A tyrosine exposed on a strand of YtkD, a Staphylococcus nucleoside triphosphatase, lay at the heart of the target site, between a histidine-bearing loop and a patch of phenylalanines. The binder was a helical minibinder of 90 residues.

Target sequence: MKFTDSHHQTVVLEFKNHHDEQNGEHVLALPIYNQNLVLTRHKDRGIEFPGGKREINESSQEAVQRELYEETGSTIDALYYIAQYEVQGQSHCFKKDVYVVFVDQIEDKTYYHETYGPILTKSLDTIKDDEKSYLLNDPAILACVERMKELGFYQS

Starting binder: GIEELLKAAKEAMEEFDNVYDVLKEKSEEKDFEELKESFARLVAAYGILKNAVKNAGEVSKEEKEKLEKQLEEAYEKHSKLLEKEIKKVQ

Backbone model:
């Protein structure tokens, strides 16, 4: 599937499964806790799904676990590798691995790094447009949310 | 409730097993996309059930642990079946 993001970049999305190679430079979590989506409020961008860049010597699954915990205090019960998308920039292409996450527990932390911590919602539609990060309107990310619903991970 | 989620997980397992049974009898024309999708739906159903069991107030801690172990064994079994079929083609 092909999209154009808010920065006029081509985005190529592929749905994945648990046995595909997980080699993205970035990760994104679609976390679920008690039938709620677990989002975060980024200090600069607004409300979005947790994610970030993979560190040196870190697997993609290790990266999504670390980013989710740092930004929301959430621990992982189970993961499913649902998609990878490639952002085709002018001088650089990068890939992002997308995981559905069943959250085990949400810890109350004193510091969430780049965010204000977790935000639980039953539906993305309840979030005001002026509070949404531009990433919550990204068509590739929204397609991943629809795929998650189609497979039965989450109902809104 | 738990009963509805258990039924959904059993149905997802049956769906996978049915697709697998048809696929394993073919030698040349294997399409793994249906098996992969049935596995994804199985993962979803079991993940929801596992979470519901963990939070159930009327289920003893020992029974929760037993059920969670059974769910993990089912995940592993079906994951290995999928991996085995994929490797036969590669």
């Amino acid at each position: 599937m092909k999209f154009t993001d808010s920065h006029h970049q081509t985005v190529v999305l592929e749905f994945k499964n648990h046995h595909d190679e997980q080699n993205g430079e970035h990760v994104l979590a679609l976390p679920i806790y008690n039938q709620n989506l677990v989002l975060t409020r980024h200090k600069d961008r607004g409300i979005e799904f947790p994610g970030g860049k993979r560190e040196i010597n870190e697997s993609s699954q290790e990266a999504v676990q670390r980013e989710l915990y740092e930004e929301t205090g959430s621990t992982i019960d189970a993961l499913y590798y649902i998609a990878q998308y490639e952002v085709q920039g002018q001088s650089h292409c990068f890939k992002k691995d997308v995981y559905v996450v069943f959250v085990d527990q949400i810890e109350d932390k004193t510091y969430y790094h780049e965010t204000y911590g977790p935000i639980l919602t039953k539906s993305l539609d309840t979030i005001k447009d002026d509070e949404k990060s531009y990433l919550l309107n990204d068509p590739a990310i929204l397609a991943c949310v629809e795929r998650m619903k189609e497979l039965g991970f989450y109902q809104s | 409730g738990i009963e509805e989620l258990l039924k959904a997980a059993k149905e997802a397992m049956e769906e996978f097993d049915n697709v697998y049974d048809v696929l394993k009898e073919k030698s040349e024309e294997k399409d793994f996309e249906e098996l992969k999708e049935s596995f994804a739906r199985l993962v979803a159903a079991y993940g929801i059930l596992k979470n519901a069991v963990k939070n159930a107030g009327e289920v003893s801690k020992e029974e929760k642990e037993k059920l969670e172990k059974q769910l993990e064994e089912a995940y592993e079994k079906h994951s290995k079946l999928l991996e085995k079929e994929i490797k036969k083609v590669q």

The starting design laid its second helix across the target's Y80, F102, L151 and F153, while its third helix reached the target's H19. All structures were models, and computation rather than measurement decided whether an edit strengthened, weakened or maintained binding. Each variant was compared with the working design, the best one up to that point.

## E83M

The binder's E83, in helix 3, rested against the target's H19. Replacing it with methionine was predicted to destabilize the complex. M83 found no lasting partner, and its neighbor L82 also left H19, suggesting a looser hold on that loop.

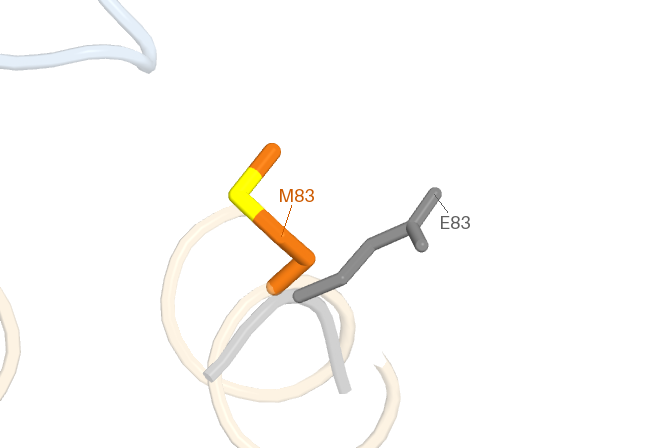
E83M, with the old binder laid onto the new pose and no target residue near enough to draw; close-ups show old side chains in gray, new ones in orange and target residues in blue. The close-ups each come from a single predicted structure, whose polar contacts are dashed; the text counts only contacts that most of the models share.

## A44D

A44, in the binder's helix 2, sat against the target's G152 and F153. Aspartate here was expected to hurt badly. No reliable pose emerged, so its contacts were unknown. A larger, charged side chain probably could not fit this tight, nonpolar spot without paying heavily to shed its water.

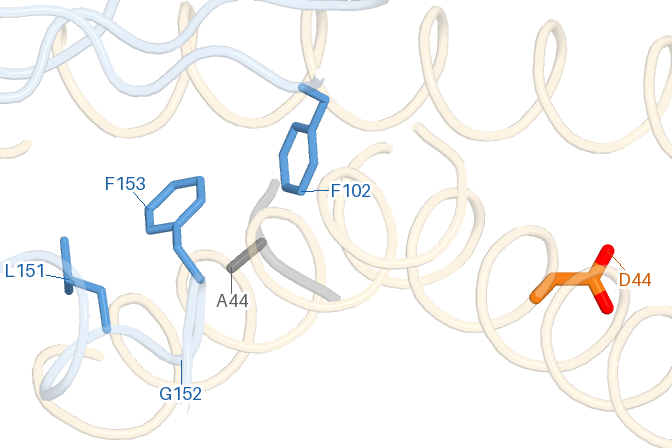
A44D laid onto the earlier design's pose, with target F102, L151, G152 and F153.

## K36N

The binder's K36, in helix 2, leaned on the target's N17. Asparagine was predicted to stabilize the complex, and K36N entered the working design. N36 kept that contact and added hydrogen bonds to the target's N17, Y80 and H18 backbone, while binder F39 settled against H18 and Y80. A short amide, able to donate and accept hydrogen bonds, seemed to suit this polar edge.

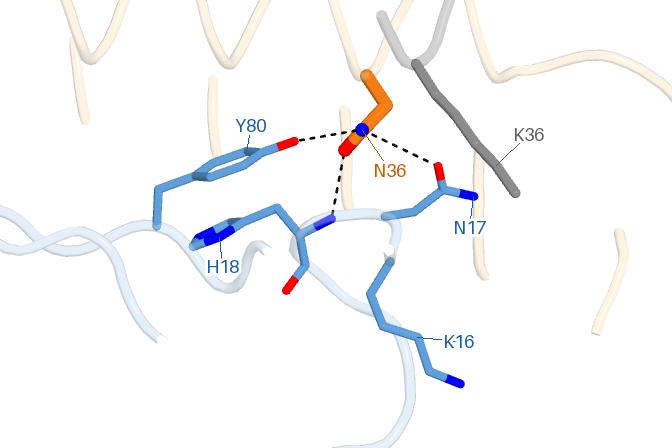
K36N with target K16, N17, H18 and Y80.

## F39T

The binder's F39, one turn along, now lay against the target's H18 and Y80. The change to threonine was expected to hurt. T39 reached only H18, and the salt bridge from binder E37 to target R147 disappeared. Threonine was probably too short to span the two target rings.

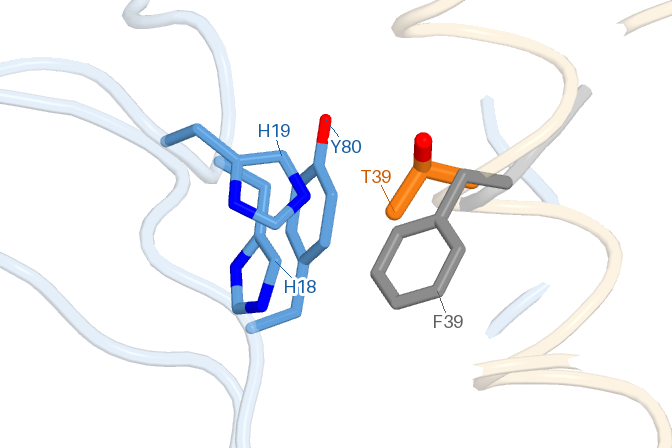
F39T with target H18, H19 and Y80.

## E37H/L82Q

In the binder, E37 of helix 2 paired with the target's R147, and L82 of helix 3 touched H19. Editing both was predicted to destabilize the complex severely. Neither new residue held a steady contact, the pose shifted, and binder N36 lost its bonds to the target's N17 and H18. Removing supports on two helices may have unseated the binder, but the blame could not be divided.

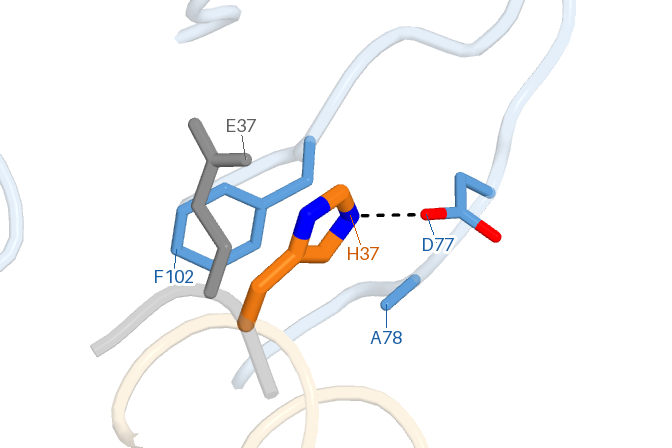
E37H, with the old binder laid onto the new pose, and target D77, A78 and F102.

## V43F/N51Q

Both edits fell in helix 2. The binder's V43 touched the target's F153, and N51 hydrogen-bonded to the target backbone at N34 and V103. The pair was expected to help and was carried forward.

F43 spread across the target's A78, L79, Y80, F102 and F153, while Q51 kept the backbone bonds and added one to I32. The ring plausibly filled a hydrophobic hollow and the longer amide reached further, though neither edit was tested alone. The gain came even though binder N36 lost its hydrogen bonds.

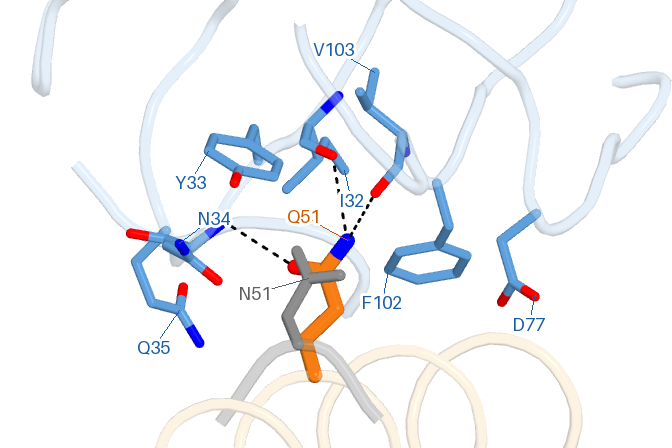
N51Q with target I32, Y33, N34, Q35, D77, F102 and V103.

## F39I

By now the binder's F39 touched the target's H18, H19 and Y80. With isoleucine in its place, the complex was predicted to be greatly destabilized. I39 retained only H18, as threonine had. Since both a polar and a nonpolar branched side chain fell short, the position appeared to need the reach and flat face of a ring.

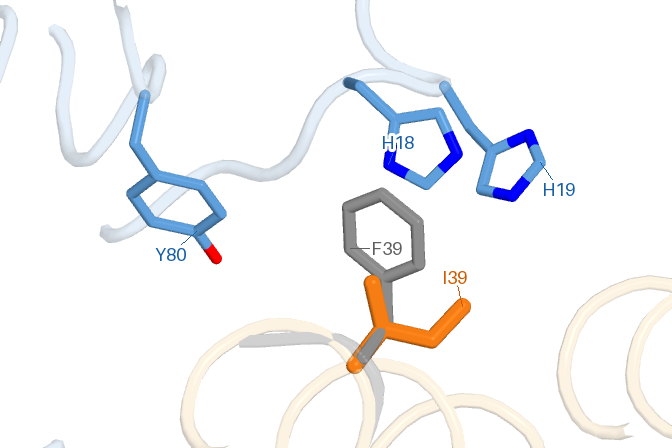
F39I with target H18, H19 and Y80.

## K7S/E37T

The binder's K7, in helix 1, grazed the target's Q155, and E37 at this stage only brushed L151. The variant was predicted to leave stability essentially unchanged and was not kept. S7 had no steady partner, T37 still brushed L151, and binder R41 slipped off that leucine. Both edited positions seemed peripheral in this pose.

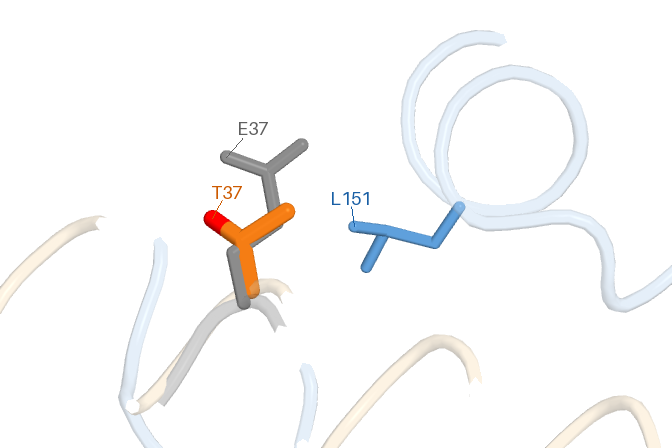
E37T with target L151.

## G47F

G47, in the binder's helix 2, made only glancing contact with the target's F102. Phenylalanine was expected neither to help nor to hurt, so glycine stayed. F47 did lie against the target's D77, A78 and F102. There was evidently room for a ring, but the contacts did not explain why it earned nothing.

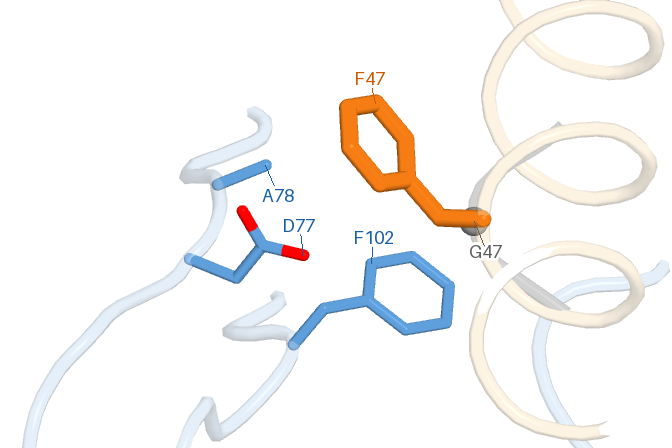
G47F with target D77, A78 and F102.

## Q51L

The binder's Q51 hydrogen-bonded to the target backbone at I32, N34 and V103. Leucine was predicted to destabilize the complex sharply. L51 rested on the target's D77 and F102 instead, and binder K54 lost its bond to the D104 backbone. Leucine cannot form side-chain hydrogen bonds, and nonpolar contact apparently could not replace them.

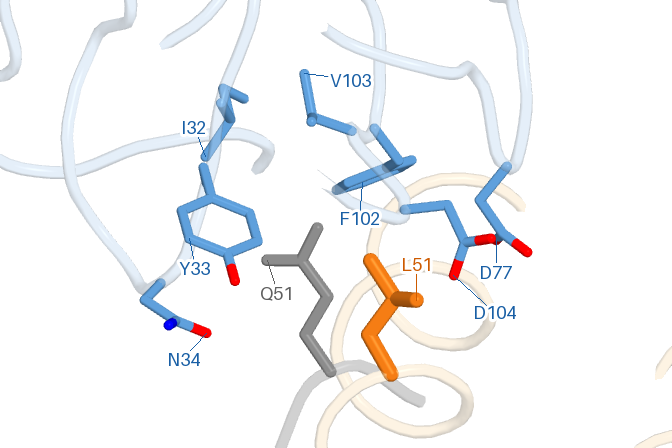
Q51L with target I32, Y33, N34, D77, F102, V103 and D104.

## N55V

N55, in the binder loop after helix 2, formed a hydrogen bond with the target's N34. Valine was predicted to stabilize the complex and joined the working design. V55 nestled against N34. Far away, the binder's F16, D17 and Y20 in helix 1 engaged the target's H19 as E83 let go. An exposed hydrogen bond may have been worth little, and a small reseating may have helped, but the local contact alone did not explain the gain.

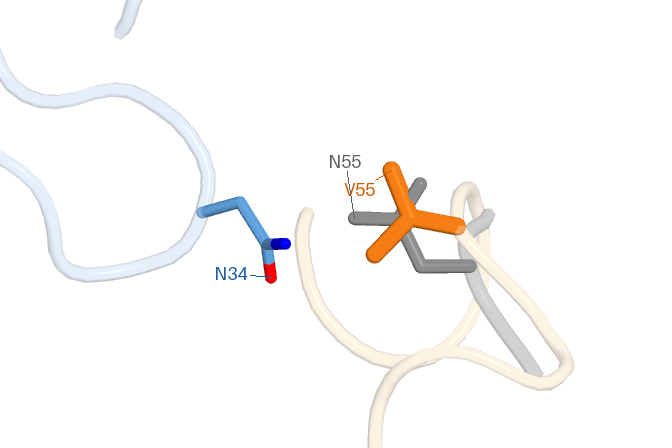
N55V with target N34.

## F16Q/G47L

The binder's F16 now lay against the target's H19, while G47 still skimmed F102. This combination was expected to hurt. Q16 stayed on H19 and L47 touched the target's A78 and F102, but binder F43 lost F102, Q51 lost its bond to I32, and K54 lost its bond to the D104 backbone. Leucine may have crowded its neighbors, although phenylalanine had been tolerated there and losing the F16 ring could also have mattered.

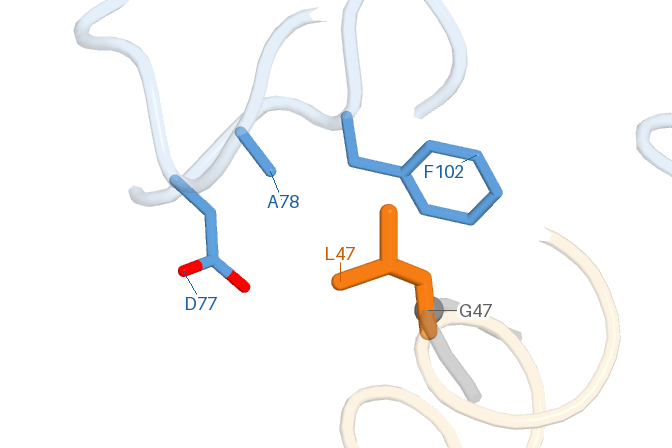
G47L with target D77, A78 and F102.

## E37R/A40G

The binder's E37 again formed a salt bridge with the target's R147, and A40 sat on Y80 and L151. Together, the edits were expected to hurt a great deal. R37 paired with the target's E150 but brought a positive charge close to R147. G40 only skimmed the surface, and helix 1 lost H19. Repulsion, lost packing and glycine's tendency to weaken helices were all plausible causes that this variant could not separate.

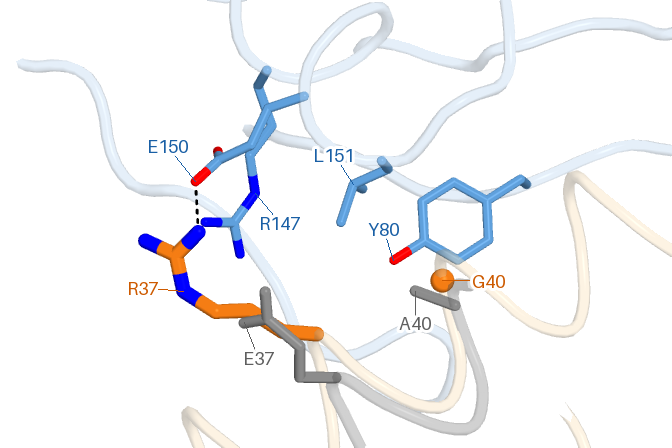
E37R/A40G with target Y80, R147, E150 and L151.

## S27L/R41V

S27, in a binder loop, had no steady target contact. R41, in helix 2, lay on the target's L151 and hydrogen-bonded to the E150 backbone. Predicted stability was about the same after both edits, and the working design stood. L27 also found no partner, and V41 merely grazed L151, suggesting that the arginine's contacts at the rim were dispensable.

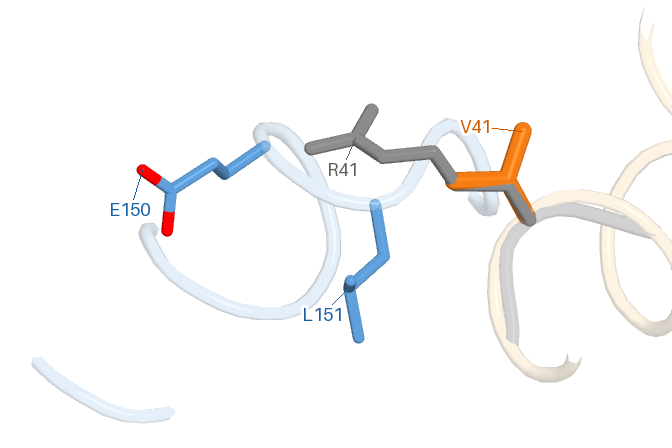
R41V with target E150 and L151.

## F43L

The binder's F43 covered the target's A78, L79, Y80, F102 and F153. A large destabilization of the complex was predicted for leucine. L43 kept only Y80 and F153, and helix 1 came off H19. Binder N36 regained its hydrogen bonds, but these did not make up the loss. Like the original valine, leucine seemed too small to fill the hollow.

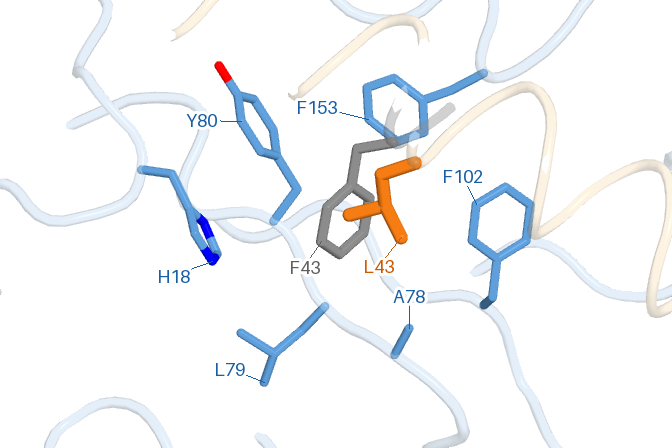
F43L with target H18, A78, L79, Y80, F102 and F153.

## K54Y

K54, at the end of the binder's helix 2, made a salt bridge to the target's D104 and a hydrogen bond to its backbone. Tyrosine was expected to make no real difference and was not adopted. Y54 had no lasting contact, and binder V55 moved from the target's N34 to Y33. The lysine's bonds were probably exposed enough for water to replace them cheaply.

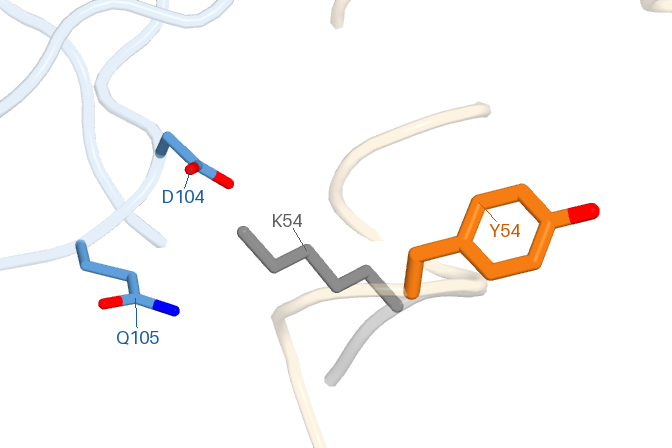
K54Y with target D104 and Q105.

## The final design

The best design overall carried K36N/V43F/N51Q/N55V. Its complex was predicted to be far more stable than the starting one, with a confidently modelled interface.

Final binder: GIEELLKAAKEAMEEFDNVYDVLKEKSEEKDFEELNESFARLFAAYGILKQAVKVAGEVSKEEKEKLEKQLEEAYEKHSKLLEKEIKKVQ

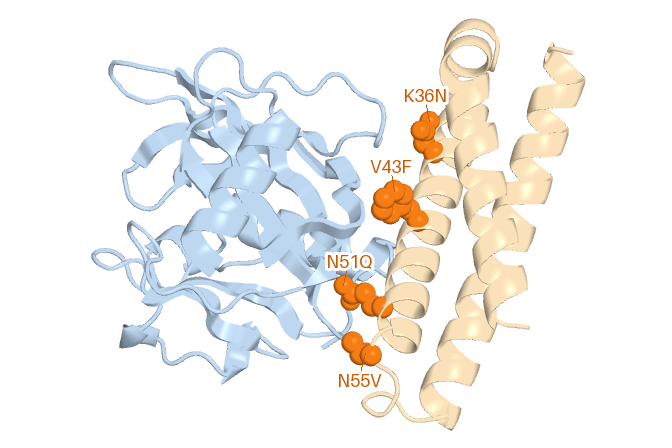
The whole final complex, with the target pale blue, the binder pale orange and side chains that differ from the start as orange spheres.

## What the target wanted

The predictions favored a helix anchored by two aromatic rings and an amide. The binder's F39 bridged the target's H18, H19 and Y80, and F43 filled the hollow among Y80, F102 and F153. Q51 supplied hydrogen bonds to the target backbone at I32, N34 and V103. Smaller side chains at 39 or 43, or leucine at 51, were expected to hurt.

Around these anchors, the models favored asparagine at binder position 36, valine at 55 and continued contact with the target's H19. Alanine fitted the close approaches at 40 and 44. Aspartate at 44 was the clearest thing to avoid, while arginine at 37 and glycine at 40 were suspect only as a pair. Binder positions 41 and 54 appeared tolerant, and extra bulk at 47 brought no predicted benefit.